Redesigning a minibinder against a bacterial mRNA interferase

An exposed beta-strand edge poses a mixed chemical problem: its backbone needs hydrogen-bond partners, while the side chains around it range from greasy to charged. This site on an mRNA interferase from Pseudomonadota offered such an edge, flanked by proline-containing loops and a helix.

Target sequence: MTELKRGQIWEVDLNPQTHREEPAKRNRPALVIQTDLLNDAGHPTTIIVPGTSQIEREDCFPLRVALGKLPGLAYETDLLIDQVRAVSNRRFIGGRPVARLGTDYMSKVEEALRLLLKL

Starting binder, 64 residues: QSPYSGMTDEQVLERIEALYDRNGGAISSEEFQRIVADLERSNPALAAKYPDMDAMIDAIERRR

All structures and binding effects described here were calculated, and confirming them would take experiments.

In the starting model, binder Gly25, Ile27 and Ser29 formed backbone hydrogen bonds with target Gly102, Arg100 and Val98, respectively. The binder's fourth helix brought Met53, Asp54 and Ile57 around target Arg100. Each round made one edit to the binder and was compared with the best design so far.

1. Glu31Leu, in the second helix, was predicted to be harmful and was dropped. Glutamate had rested against target Pro71, whereas leucine found no lasting partner. Binder Asp54 gained a hydrogen bond to target Gln8, but binder Ala26 lost contact with target Tyr105. The branched leucine apparently could not replace glutamate's packing.

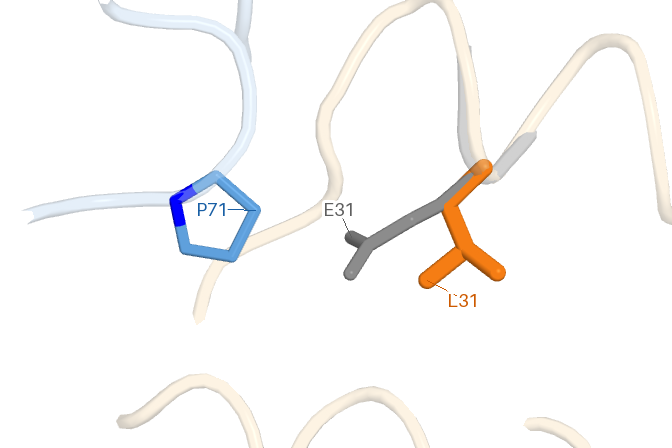
Glu31Leu near target Pro71, with the old side chain gray, the new one orange and target residues blue. Dashes in these pictures mark polar contacts in a single prediction; the text counts only contacts that most of the models share.

2. Gly25Ser, in the loop before the binder's strand, underperformed badly in silico. Glycine had bonded to the backbone of target Gly102, and with serine no reliable complex emerged. This turn may need a backbone shape or close approach that glycine permits, and glycine stayed.

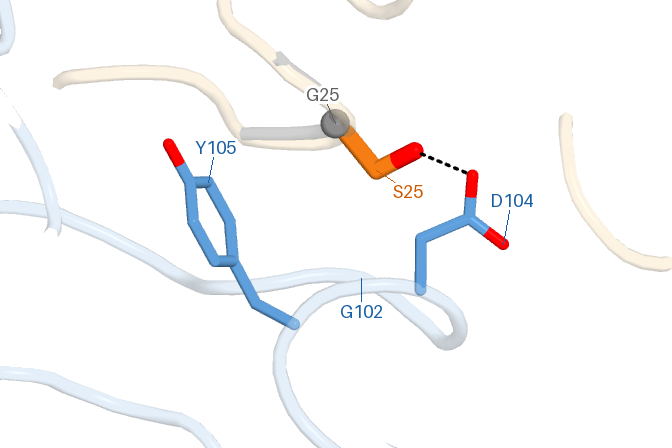
Gly25Ser with target Gly102, Asp104 and Tyr105.

3. Glu61Ala, in the fourth helix, was predicted to be harmless but no improvement, so it was not kept. Glutamate had packed against target Thr103 and hydrogen-bonded to its side chain and backbone, while alanine only grazed it. The binder Asp54 and Ala26 contacts shifted as in round 1. Glutamate's bonds may have only just repaid the cost of shedding water.

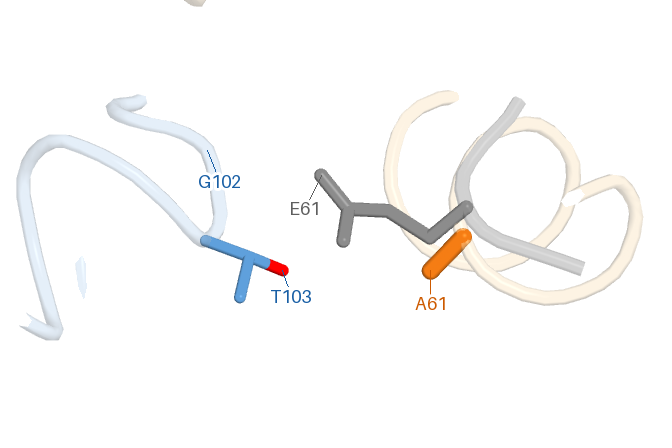
Glu61Ala beside target Gly102 and Thr103.

4. Asp54Trp, also in the fourth helix, was computed to be strongly unfavorable and was discarded. Aspartate had touched target Lys5 and formed a salt bridge with target Arg100. With tryptophan the binder could not be placed reliably, plausibly because a bulky neutral ring suited this positive patch poorly.

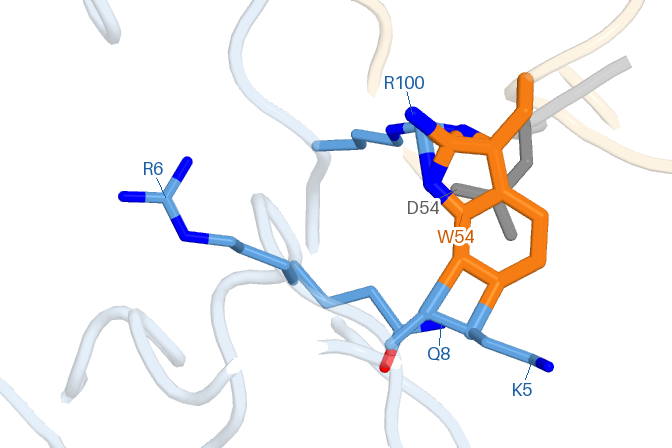
Asp54Trp among target Lys5, Arg6, Gln8 and Arg100.

5. Ile57Trp, one helical turn along, was predicted to be very harmful and was rejected. Isoleucine had lain against target Arg100, but tryptophan left the binding mode uncertain. There was probably too little room for an indole between helix and target.

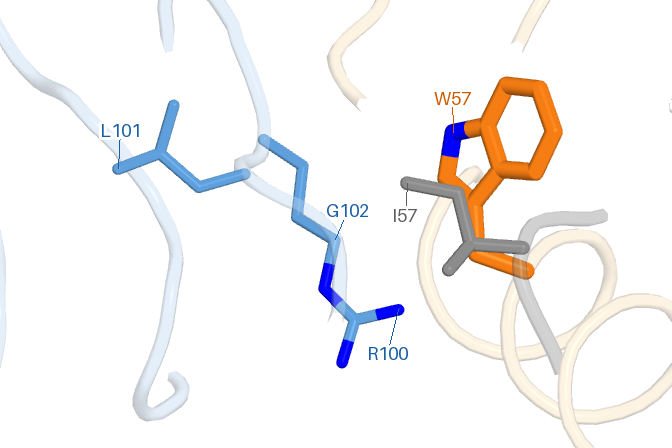
Ile57Trp with target Arg100, Leu101 and Gly102.

6. Asp54Asn underperformed in silico, so aspartate remained. The amide still touched target Lys5, but the salt bridge to target Arg100 became a hydrogen bond. Because the two side chains are almost the same size, this comparison suggested that the negative charge itself mattered.

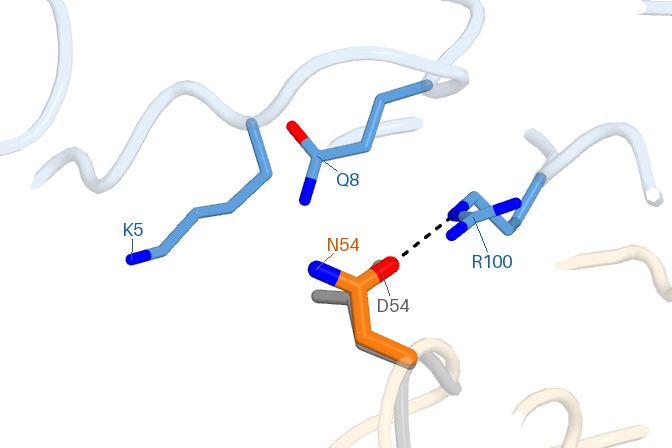
Asp54Asn with target Lys5, Gln8 and Arg100.

7. Met53Leu, in the fourth helix, was predicted to be helpful and was carried forward. Leucine gave up methionine's contact with target Pro97 while keeping target Ala99 and Arg100. Binder Ser29 gained a hydrogen bond to the target Pro97 backbone, binder Asp54 one to target Gln8, and binder Asp58 a salt bridge to target Arg100. The shorter side chain may have let its neighbors settle closer.

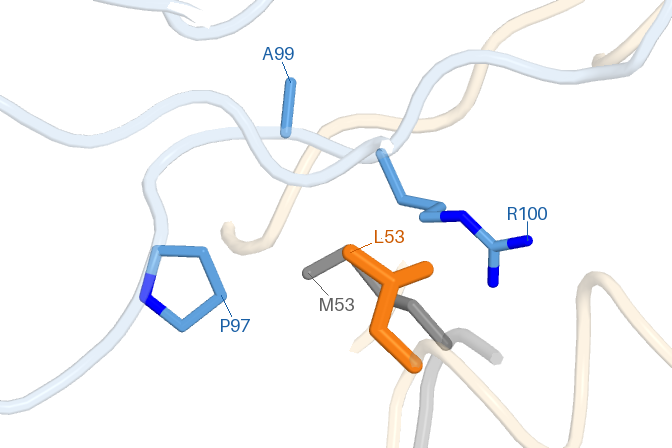
Met53Leu beside target Pro97, Ala99 and Arg100.

8. Ile27Phe, in the binder's strand, outperformed the best design so far in silico and was kept. Both residues made the same backbone hydrogen bond to target Arg100, and binder Tyr20 lost its contact with target Gly102. These contacts did not explain the gain, though better packing within the binder was one possibility.

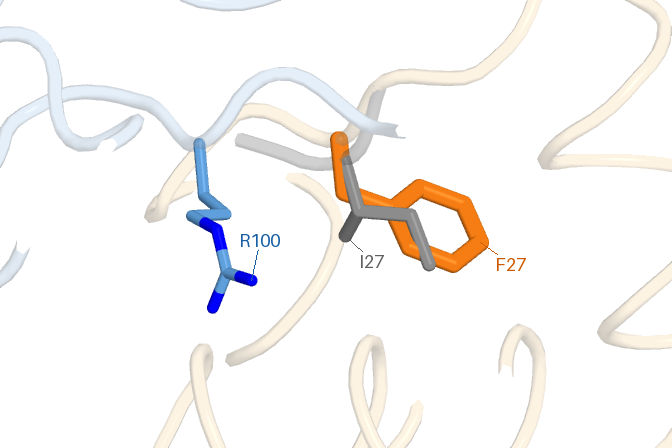
Ile27Phe next to target Arg100.

9. Glu61Gln was computed to be unfavorable and was set aside. Glutamine kept a hydrogen bond to target Thr103 but lost the one to its backbone, while binder Tyr20 regained target Gly102. Since alanine had been tolerated in an earlier design, the lost bond alone seemed an insufficient explanation. A partly satisfied amide may have cost more than it returned.

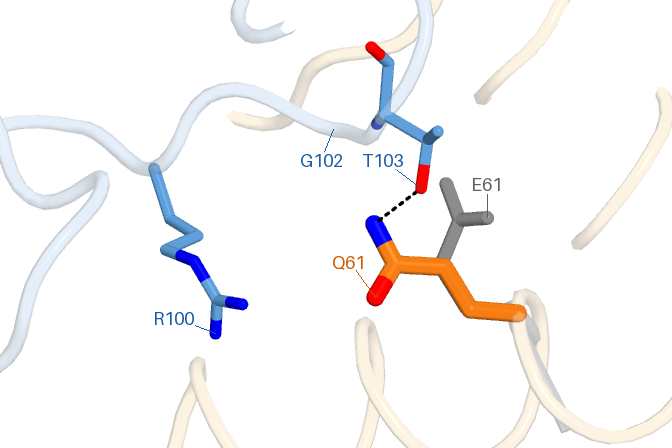
Glu61Gln with target Arg100, Gly102 and Thr103.

10. Ser29Asn, at the start of the second helix, was predicted to be neutral, and serine stayed. The hydrogen bond to the target Pro97 backbone disappeared, but packing and backbone pairing with target Val98 survived. The main chain appeared to matter most here.

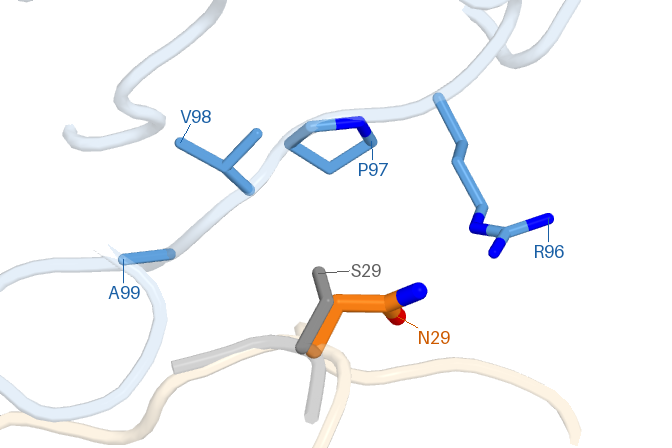
Ser29Asn near target Arg96, Pro97, Val98 and Ala99.

11. Ser28Phe, in the strand, underperformed severely in silico and was dropped. In the best design so far, serine hydrogen-bonded to the backbone of target Pro71. Phenylalanine gave no dependable bound arrangement, perhaps because its ring both removed the hydroxyl and crowded that target loop.

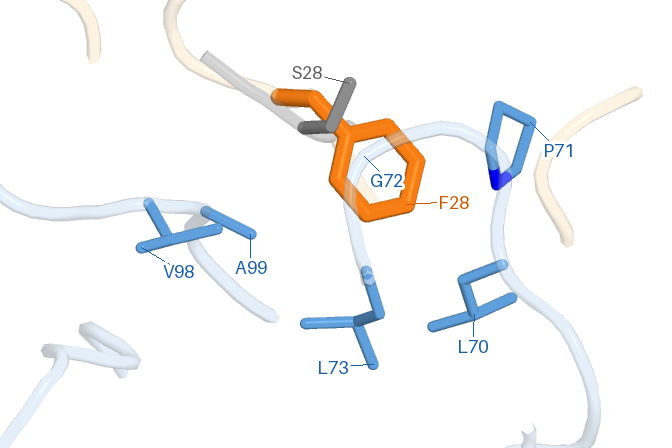
Ser28Phe with target Leu70 through Leu73, Val98 and Ala99.

12. Gln33Asp, in the second helix, was computed to be favorable and joined the retained edits. A hydrogen bond to target Arg96 became a salt bridge. Pairing arginine with a carboxylate in place of a neutral amide likely supplied the gain, mirroring round 6.

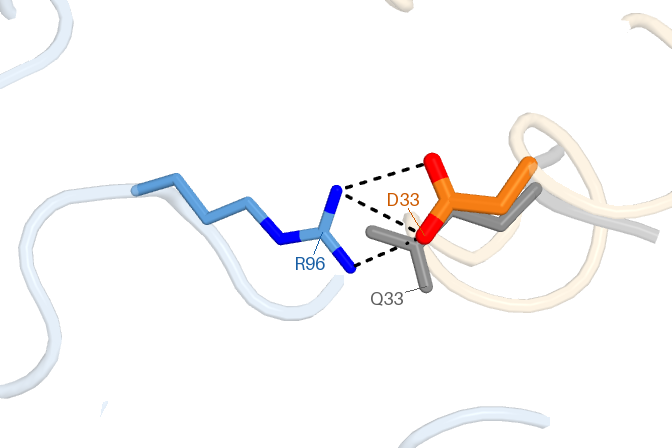
Gln33Asp beside target Arg96.

13. Asn23Asp, in the first helix, was predicted to be harmful and was not adopted. Both side chains leaned on target Pro71, so the contacts showed no cause. Proline offers no positive charge, which may have made a carboxylate costly there.

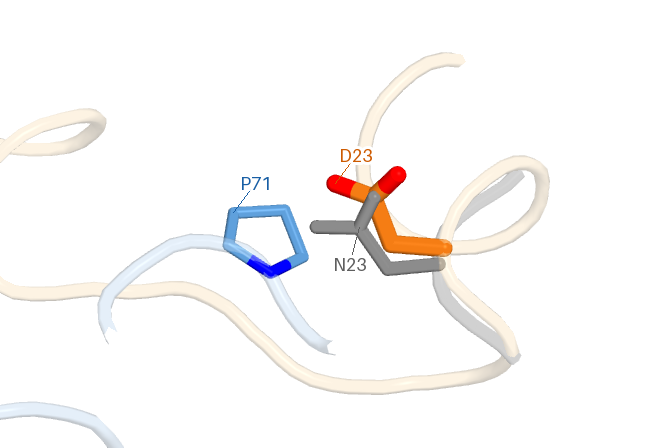
Asn23Asp beside target Pro71.

14. Gly25His was computed to be highly unfavorable, and glycine was retained. Histidine preserved the backbone bond to target Gly102 and added packing and a hydrogen bond with target Asp104, while binder Asn23 lost target Pro71. Together with serine's result, this suggested that a side chain strained the loop more than new contacts could offset.

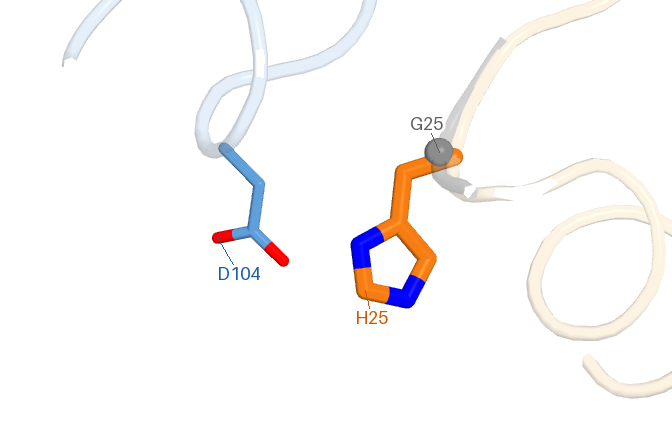
Gly25His next to target Asp104.

15. Ile57Val outperformed the best design so far in silico and was carried forward. Valine still lay against target Arg100, and binder Glu61 gained packing with target Gly102 and Thr103. Removing one carbon probably let the helix sit closer, consistent with tryptophan's poor showing here.

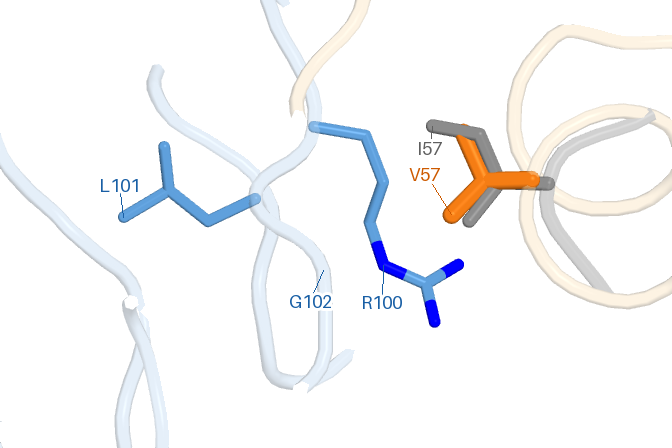
Ile57Val with target Arg100, Leu101 and Gly102.

16. Ser28Tyr was predicted to be harmful and was left out. Tyrosine kept serine's contact with target Pro71 and reached target Gly72 and Ala99, but binder Ala26 lost target Leu70 and binder Glu31 lost target Pro71. The ring may have wedged the surfaces apart, although the penalty was milder than phenylalanine's.

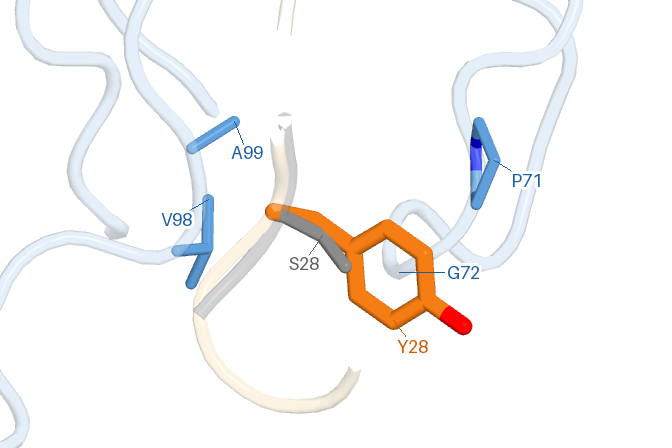
Ser28Tyr among target Pro71, Gly72, Val98 and Ala99.

17. Leu53Trp underperformed by a wide margin in silico, so leucine stayed. Leucine had fitted against target Ala99 and Arg100, whereas tryptophan yielded no trustworthy placement. With leucine also preferred over methionine, the space seemed to suit a compact hydrophobic group.

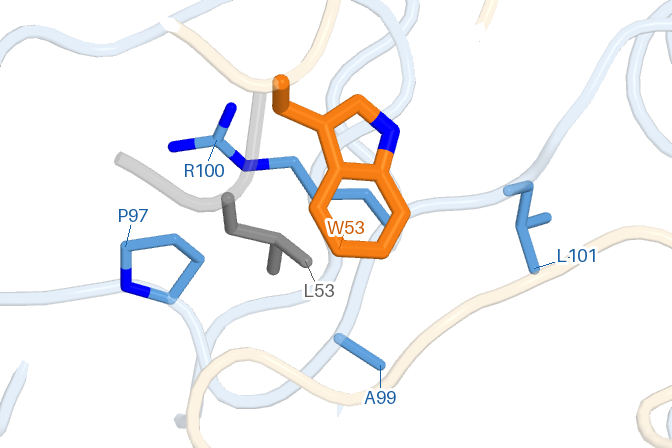
Leu53Trp with target Pro97, Ala99, Arg100 and Leu101.

18. Ser29Trp was computed to make little difference and was not kept. Tryptophan retained the contact with target Arg96 and the backbone bond to target Val98, and added packing against that valine. The bond to target Pro97 was lost, as was binder Asp33's salt bridge to target Arg96. The gains and losses may have cancelled.

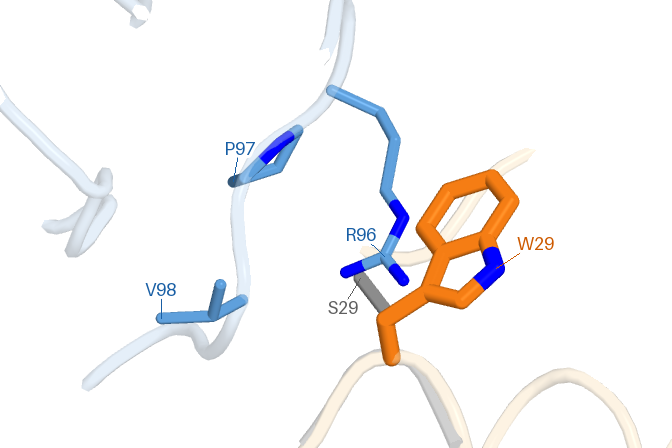
Ser29Trp near target Arg96, Pro97 and Val98.

The best design overall came from round 15 and carried Ile27Phe/Gln33Asp/Met53Leu/Ile57Val. It far outperformed the starting binder in silico, and its interface was predicted with confidence.

Final sequence: QSPYSGMTDEQVLERIEALYDRNGGAFSSEEFDRIVADLERSNPALAAKYPDLDAMVDAIERRR

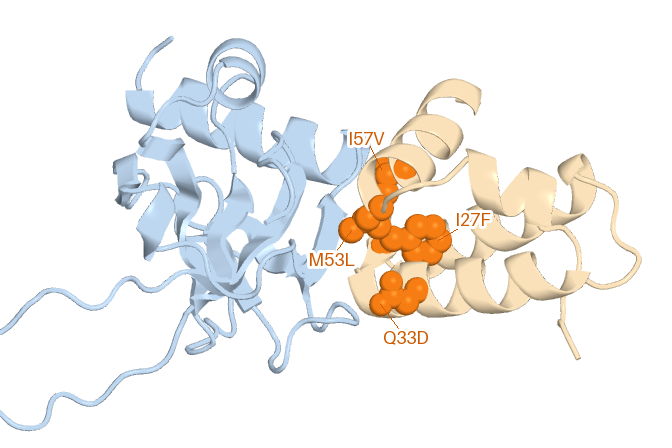
The final complex, with the target pale blue, the binder pale orange and the changed side chains as orange spheres.

The predictions favored a binder that paired its backbone with target Gly102, Arg100 and Val98 through positions 25, 27 and 29, with binder Ala26 nestled against target Leu70, Leu101 and Tyr105. Along that binder segment, they preferred glycine at 25, phenylalanine over isoleucine at 27 and a small serine at 28, while 29 tolerated very different side chains. Beside target Pro71, binder Asn23 and Glu31 were better left unchanged.

They also favored acids facing the target's arginines, with binder Asp33 at target Arg96 and binder Asp54 at target Arg100, joined by the untested binder Asp58. Compact hydrophobic residues, binder Leu53 and Val57, completed the packing around target Arg100. At binder position 61, alanine matched glutamate but glutamine fell short. The changes to avoid most, by these predictions, were replacing the glycine at 25, an aromatic ring at 28, and tryptophan at 53, 54 or 57.